The target was the small ubiquitin-related modifier 2-A-like protein of Myzus persicae, with the sequence: MADSEVDTSTSCVQPVVSLKIILKVRTPDGMFMYFKIARATPLGKLMQKYCERYILELTNVIFRFNGRRVATTDTAASLNMEDGDIIQVYHTSRLQHI

The starting binder was a 120-residue nanobody: QVKLQQSGGGLVQPGGSLRLSCAASESTSDDVINGWYRQAPGNQRELVATIRSGRPPNYADSVKGRFTISRDNAKNTVYLQMNNLEPGDTAVYYCNLADFGDSIAAPRYWGQGTQVTVSS

This is the structural model for those sequences.
Amino acid sequence: MADSEVDTSTSCVQPVVSLKIILKVRTPDGMFMYFKIARATPLGKLMQKYCERYILELTNVIFRFNGRRVATTDTAASLNMEDGDIIQVYHTSRLQHI
Amino acid sequence: QVKLQQSGGGLVQPGGSLRLSCAASESTSDDVINGWYRQAPGNQRELVATIRSGRPPNYADSVKGRFTISRDNAKNTVYLQMNNLEPGDTAVYYCNLADFGDSIAAPRYWGQGTQVTVSS
């Protein structure tokens, strides 16, 4: 399976009556994981779910949106995120031993 | 674990048509995102089309008007109808599935790939 991908599509459009959007979380290898989350829900929920999926501790993972580090108390609303927006993930090397 | 089985590729002349199929091994929820991607040798895998349940599909600019993505919910199958094929469409085509179900997170599952070759 390829380790990275290019996404040139337009964003996924939500119906006008929906408060949930799709955020695309790009892992360090360039692949995406999709999250459906309300604009007012703390992104810490997304971050926790990501870490559970990859068996990581939150302290070893950095989430960024438009170059800004995402805090657990941030929301899609507070960061002015839109449907289809990308959050970039970085895994720290703290747990790596040779 | 959901498996995706692809079919429908092959060799076709320019201007021809092919229909790719991608069947999921299990029933999906009502809230899924399917995609078709392609990868030519030496290139990154690129998005071709996506479809989310109950929403209009999205297409890469290079295939708009020629390709159509669709989904048959009863068969848990997504299709890519490819018309007016060009040599530049030659690639391995991969389908994927993201199924939210009861979760906020949808990991993506990939099919095995189907070769499409457009050559005279």

The site centred on the target's strand residues I22 and M31 to I37, bordered by the helical residues K45, L46, K49 and R53 and the loop residues D29 and D83. The binder's CDR3 lay along the strand, forming backbone hydrogen bonds with target Y34 and K36. Numbering is sequential along each chain and follows no antibody scheme. All structures and effects described here were computed, and none was confirmed by experiment. Each round mutated the best design so far, termed the baseline.

In the first round, the R55I/R108T variant roughly kept its predicted affinity. Binder residue 55, in CDR2, lost its contact with target P15. In CDR3, T108 gave up a salt bridge to target E5 but hydrogen bonded to the backbone of target F32, and the pose shifted. Gains and losses may have cancelled, and neither mutation was kept.

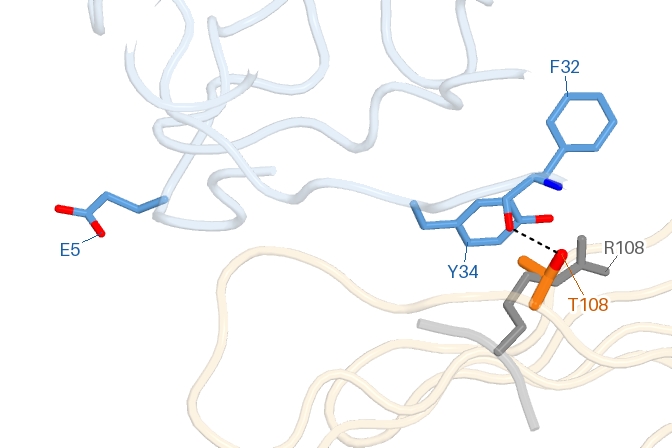
Binder R108T near target E5, F32 and Y34, with the old side chain in gray, the new one in orange and target residues in blue. Throughout, dashed lines are the polar contacts of just the one model drawn; a bond that most other predictions lack is treated as absent in the text.

The modelled grip of the S103L/A106V variant loosened greatly. In CDR3, S103 had only grazed target K36 and K49, whereas A106 had paired with the backbone of target Y34. The variant could not be placed reliably, so crowding of that pairing by the branched valine remained a conjecture.

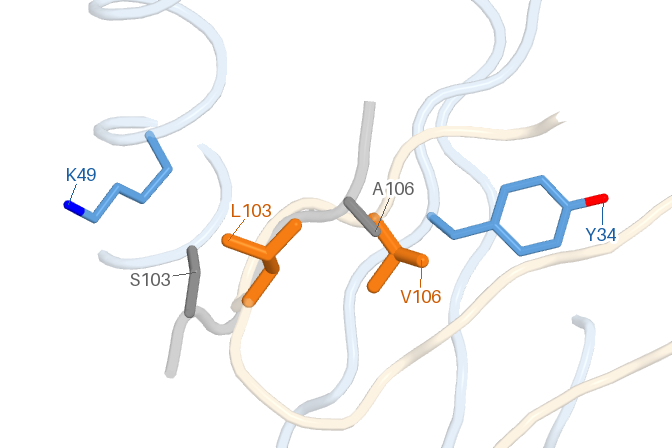
Binder A106V and S103L with target Y34 and K49.

Relative to the baseline, N58Q with A105G sharply lowered predicted affinity. N58, in CDR2, had brushed target S9 and S11, while binder A105 had rested against target F35. No dependable pose emerged. Glycine may have removed useful packing and made CDR3 more flexible, although its effect was not isolated.

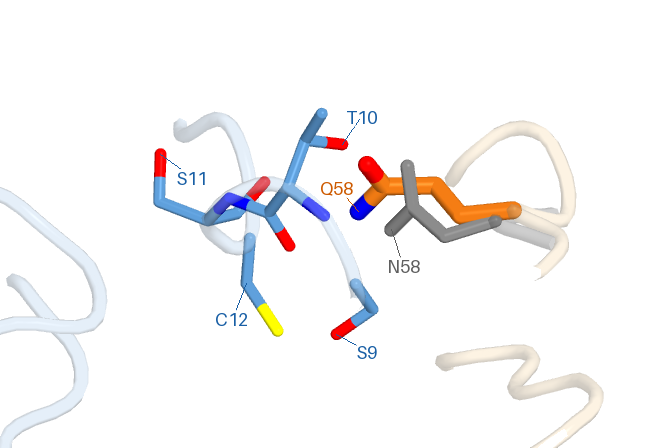
Binder N58Q, overlaid on the earlier pose, beside target S9, T10, S11 and C12.

The A105D/R108W variant lost predicted affinity, and its binding mode was uncertain. The first mutation put a charge where the binder's alanine had met target F35. The second removed the arginine that had paired with target E5 and lain against F32 and Y34. Either could have contributed.

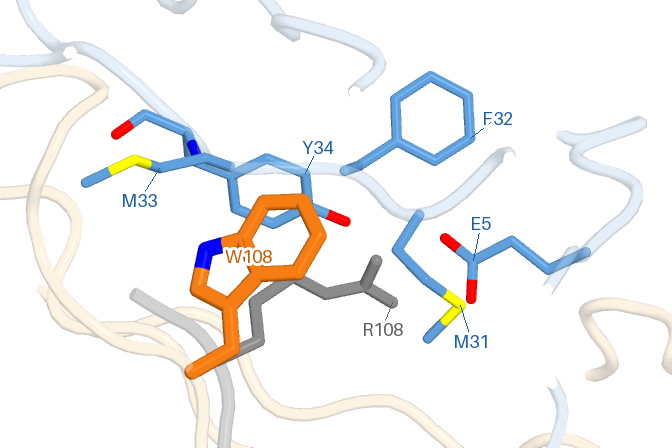
Binder R108W, overlaid on the earlier pose, with target E5 and M31 to Y34.

With I104D and A106G, the computed grip weakened markedly. Binder I104 had packed against target F35, K45 and K49, and both mutated residues had formed backbone bonds to the strand. No reliable pose was obtained, but aspartate plausibly suited the aromatic ring and the lysines' hydrocarbon stems poorly, despite its complementary charge.

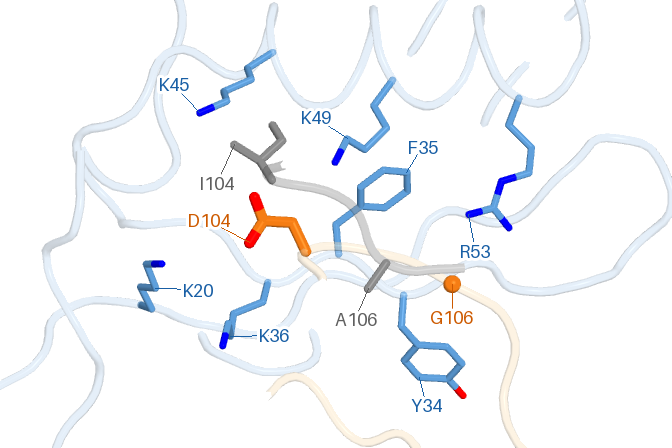
Binder I104D and A106G among target residues including Y34, F35, K36, K45 and K49.

Against the baseline, P107Q with R108Q greatly raised predicted affinity. Binder Q107 only skimmed target R53, where proline had packed. Q108 exchanged the salt bridge to target E5 for a hydrogen bond to the F32 backbone, while staying against Y34. The pose shifted, bringing framework Y37 and R45 onto target M31 and framework Q44 onto target D29. This reseating may explain the gain, and both mutations were carried forward.

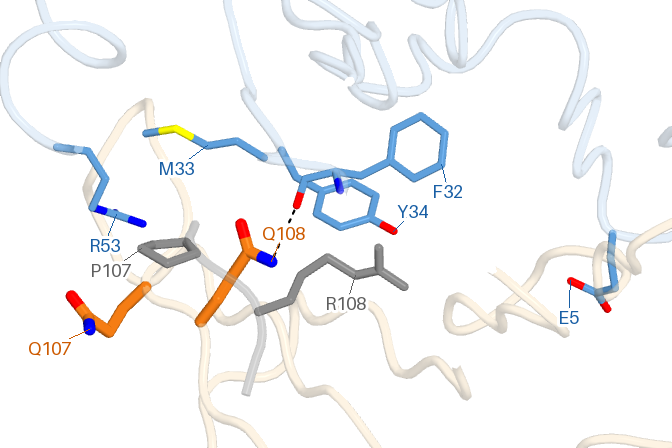
Binder P107Q and R108Q with target E5, F32, M33, Y34 and R53.

The D31N/T50K variant lost much of the new baseline's predicted affinity. In CDR1, N31 reduced a salt bridge with target K36 to a hydrogen bond. In CDR2, a threonine that had grazed target Y34 became a lysine close to target K24. Both changes appeared electrostatically unfavorable, and the newly gained framework contacts disappeared.

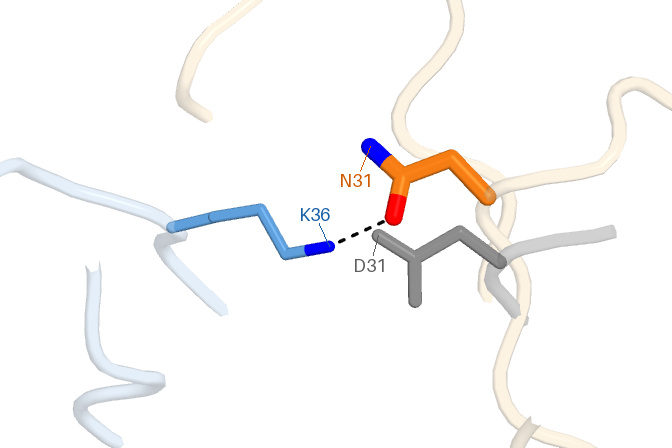
Binder D31N beside target K36.

The predicted grip of the I33V variant loosened. This CDR1 residue still met target Y34 and now also touched I22, but binder Y37 lost contact with target M31. The local contacts did not explain the decline.

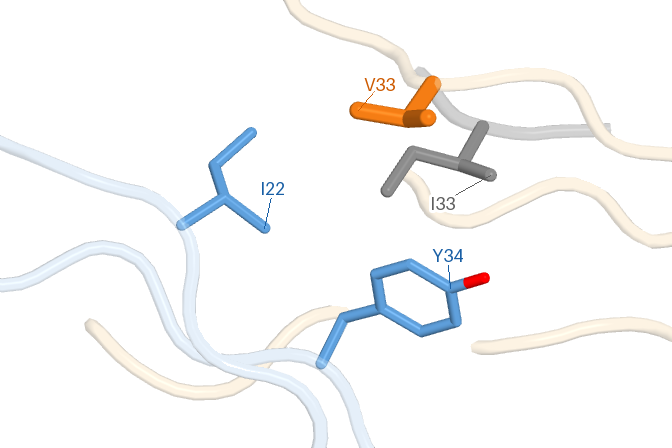
Binder I33V with target I22 and Y34.

Compared with the baseline, I104F raised computed affinity. Like isoleucine, binder F104 lay against target F35, K45 and K49 and bonded to the K36 backbone, while binder I33 gained contact with target I22. The larger ring probably filled the space between strand and helix better. I104F joined the baseline.

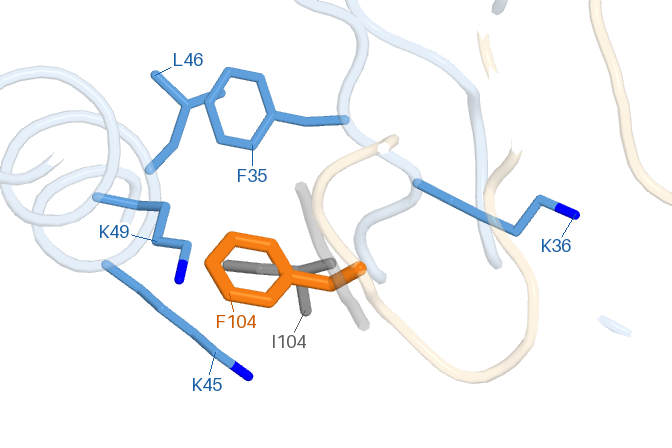
Binder I104F with target F35, K36, K45, L46 and K49.

The R52L/F104R variant suffered a large loss of predicted affinity. In CDR2, L52 forfeited a salt bridge to target D83 and most of the contact with I22. Binder R104 kept its backbone bond but lost the ring's packing and brought positive charge near target K20 and K45. Both mutations offered plausible causes.

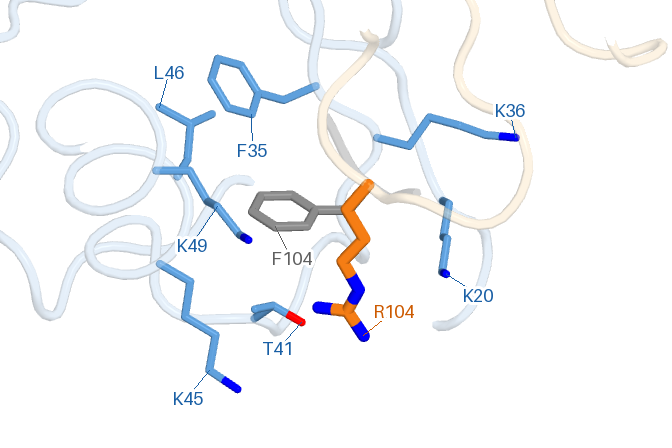
Binder F104R among target residues including K20, F35, K36, K45 and K49.

When I33V was tried again, now alongside F104, the modelled grip loosened greatly. Binder V33 scarcely reached target I22 and Y34, both of which isoleucine had contacted. Elsewhere, framework contacts with target D29 and F32 were lost, and binder R52 approached the like charge of target K36. The shorter side chain may have altered how the whole binder sat.

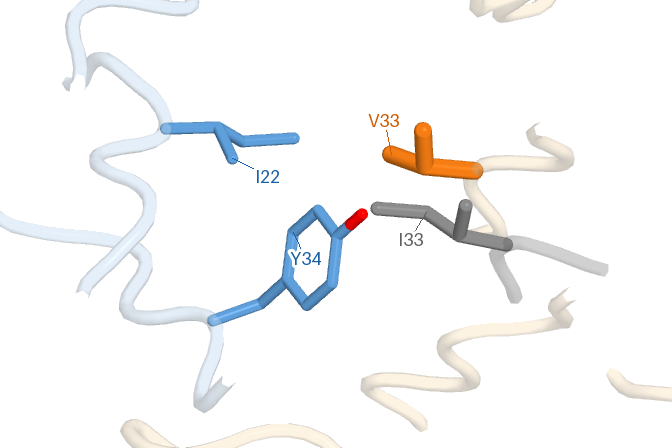
Binder I33V beside target I22 and Y34.

From the same baseline, I33F sharply lowered predicted affinity. Binder F33 retained target I22 and Y34 and also reached K24, while binder Q44 left target D29. Wider contact thus brought no benefit, perhaps because the ring fitted poorly.

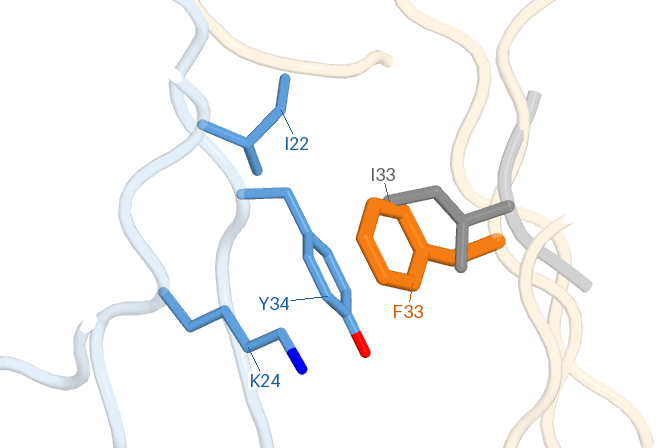
Binder I33F with target I22, K24 and Y34.

The F100L/A105L variant gained predicted affinity. Binder L100 kept target I22 and Y34 but released F35 and K36, while binder L105 added target M33 to alanine's contacts with F35 and K49. Nearby, binder G101 formed a hydrogen bond through its backbone to target K36, and binder F104 reached target I37 and L46. CDR3 seemed to settle more closely, although neither mutation could be credited alone. Both were retained.

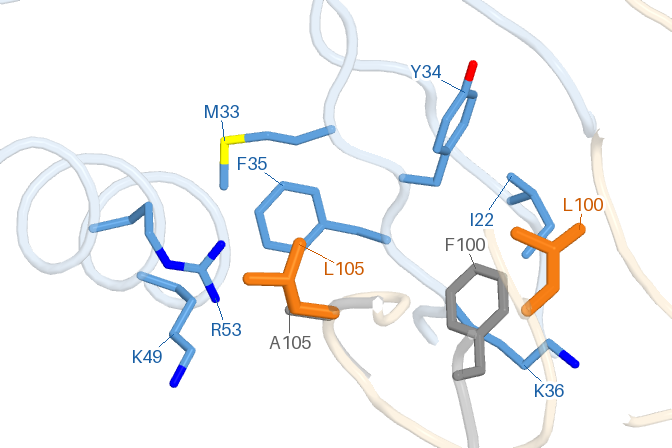
Binder F100L and A105L with target I22, M33 to K36, K49 and R53.

The computed grip of the G101L/A106L variant was far looser. Binder L101 lost glycine's bond to target K36 and found no lasting substitute. Binder L106 kept its pairing with target Y34 and reached I22, but binder L100 lost its own contact with Y34. The added bulk may have displaced neighbouring parts of the loop.

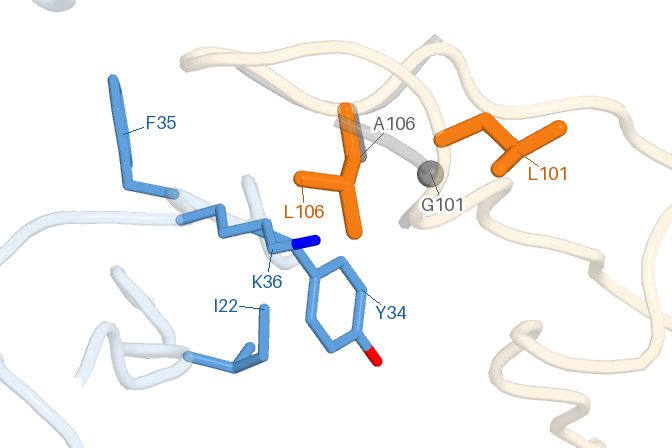
Binder G101L and A106L with target I22, Y34, F35 and K36.

Relative to the baseline, F104Y with L105V lowered predicted affinity. Binder Y104 gained a hydrogen bond to the backbone of target L46 but no longer lay against K49, while V105 kept leucine's partners. Binder L100 and A106 lost their packing against target Y34, as did Y37 against target M31. The new bond apparently did not offset the poorer fit.

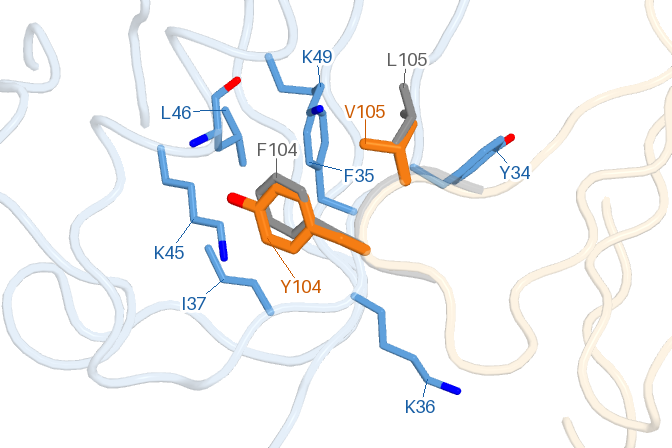
Binder F104Y and L105V with target Y34 to I37, K45, L46 and K49.

The L100I variant held about the same predicted affinity. The binder's side chain stayed against target I22 and exchanged Y34 for K36, suggesting that either aliphatic shape was tolerated. The baseline kept leucine.

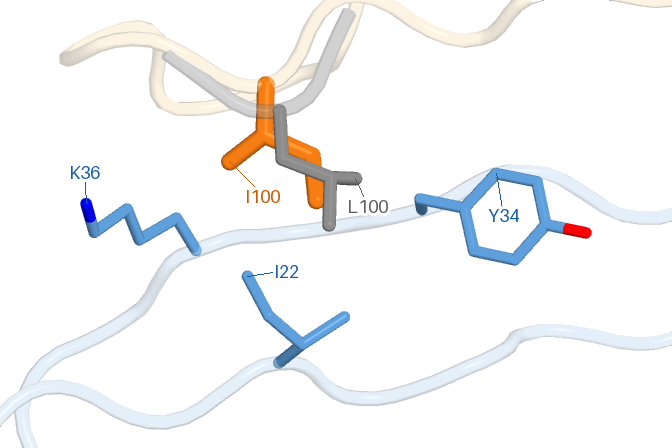
Binder L100I with target I22, Y34 and K36.

With R52H and F104K, the modelled grip weakened severely. Binder H52 lost the salt bridge to target D83 and hardly met I22. Binder K104 retained only the backbone bond to target K36, and L105 lost target K49. As with R52L/F104R, a charge pair and a hydrophobic anchor vanished together, so their costs could not be separated.

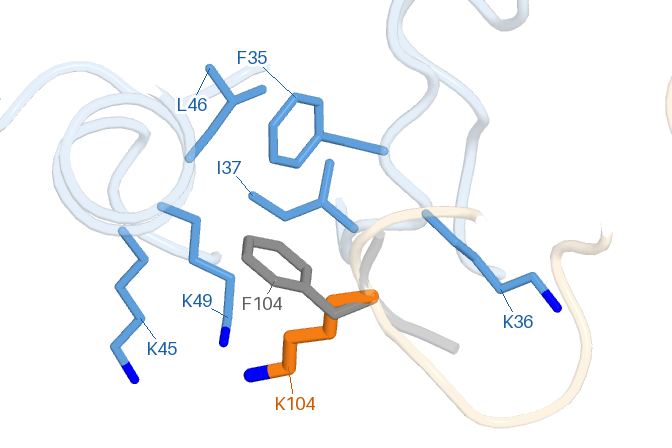
Binder F104K with target F35, K36, I37, K45, L46 and K49.

The best design carried F100L, I104F, A105L, P107Q and R108Q, and was predicted to bind far more strongly than the starting nanobody: QVKLQQSGGGLVQPGGSLRLSCAASESTSDDVINGWYRQAPGNQRELVATIRSGRPPNYADSVKGRFTISRDNAKNTVYLQMNNLEPGDTAVYYCNLADLGDSFLAQQYWGQGTQVTVSS

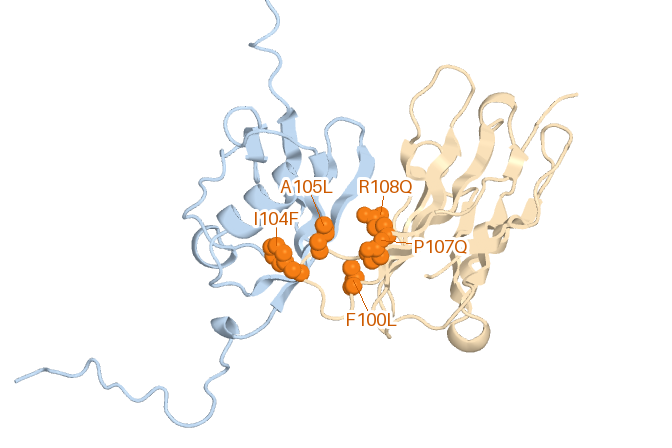
The final complex, with the target in pale blue, the binder in pale orange and the mutated side chains as orange spheres.

Overall, the predictions favored a CDR3 that paired with the target's K36 and Y34 backbone through binder positions 104 and 106, and covered the adjoining surface with hydrophobic side chains. Phenylalanine was preferred at 104, between target F35 and the helix. Leucine at 105, reaching target M33, was favored in combination with leucine or isoleucine at 100. Glutamines at 107 and 108 were favored as a pair, in a pose that set the framework against target M31 and D29. Around this core, the best design retained binder I33 against target Y34, and salt bridges from binder D31 to target K36 and from binder R52 to target D83.

The predictions disfavored valine or phenylalanine at binder position 33. On the less direct evidence of paired mutations, they also argued against charge at 104, tyrosine there with valine at 105, glycine or aspartate at 105, replacing the small G101 and A106, removing either salt bridge, and adding positive charge near the target's lysines.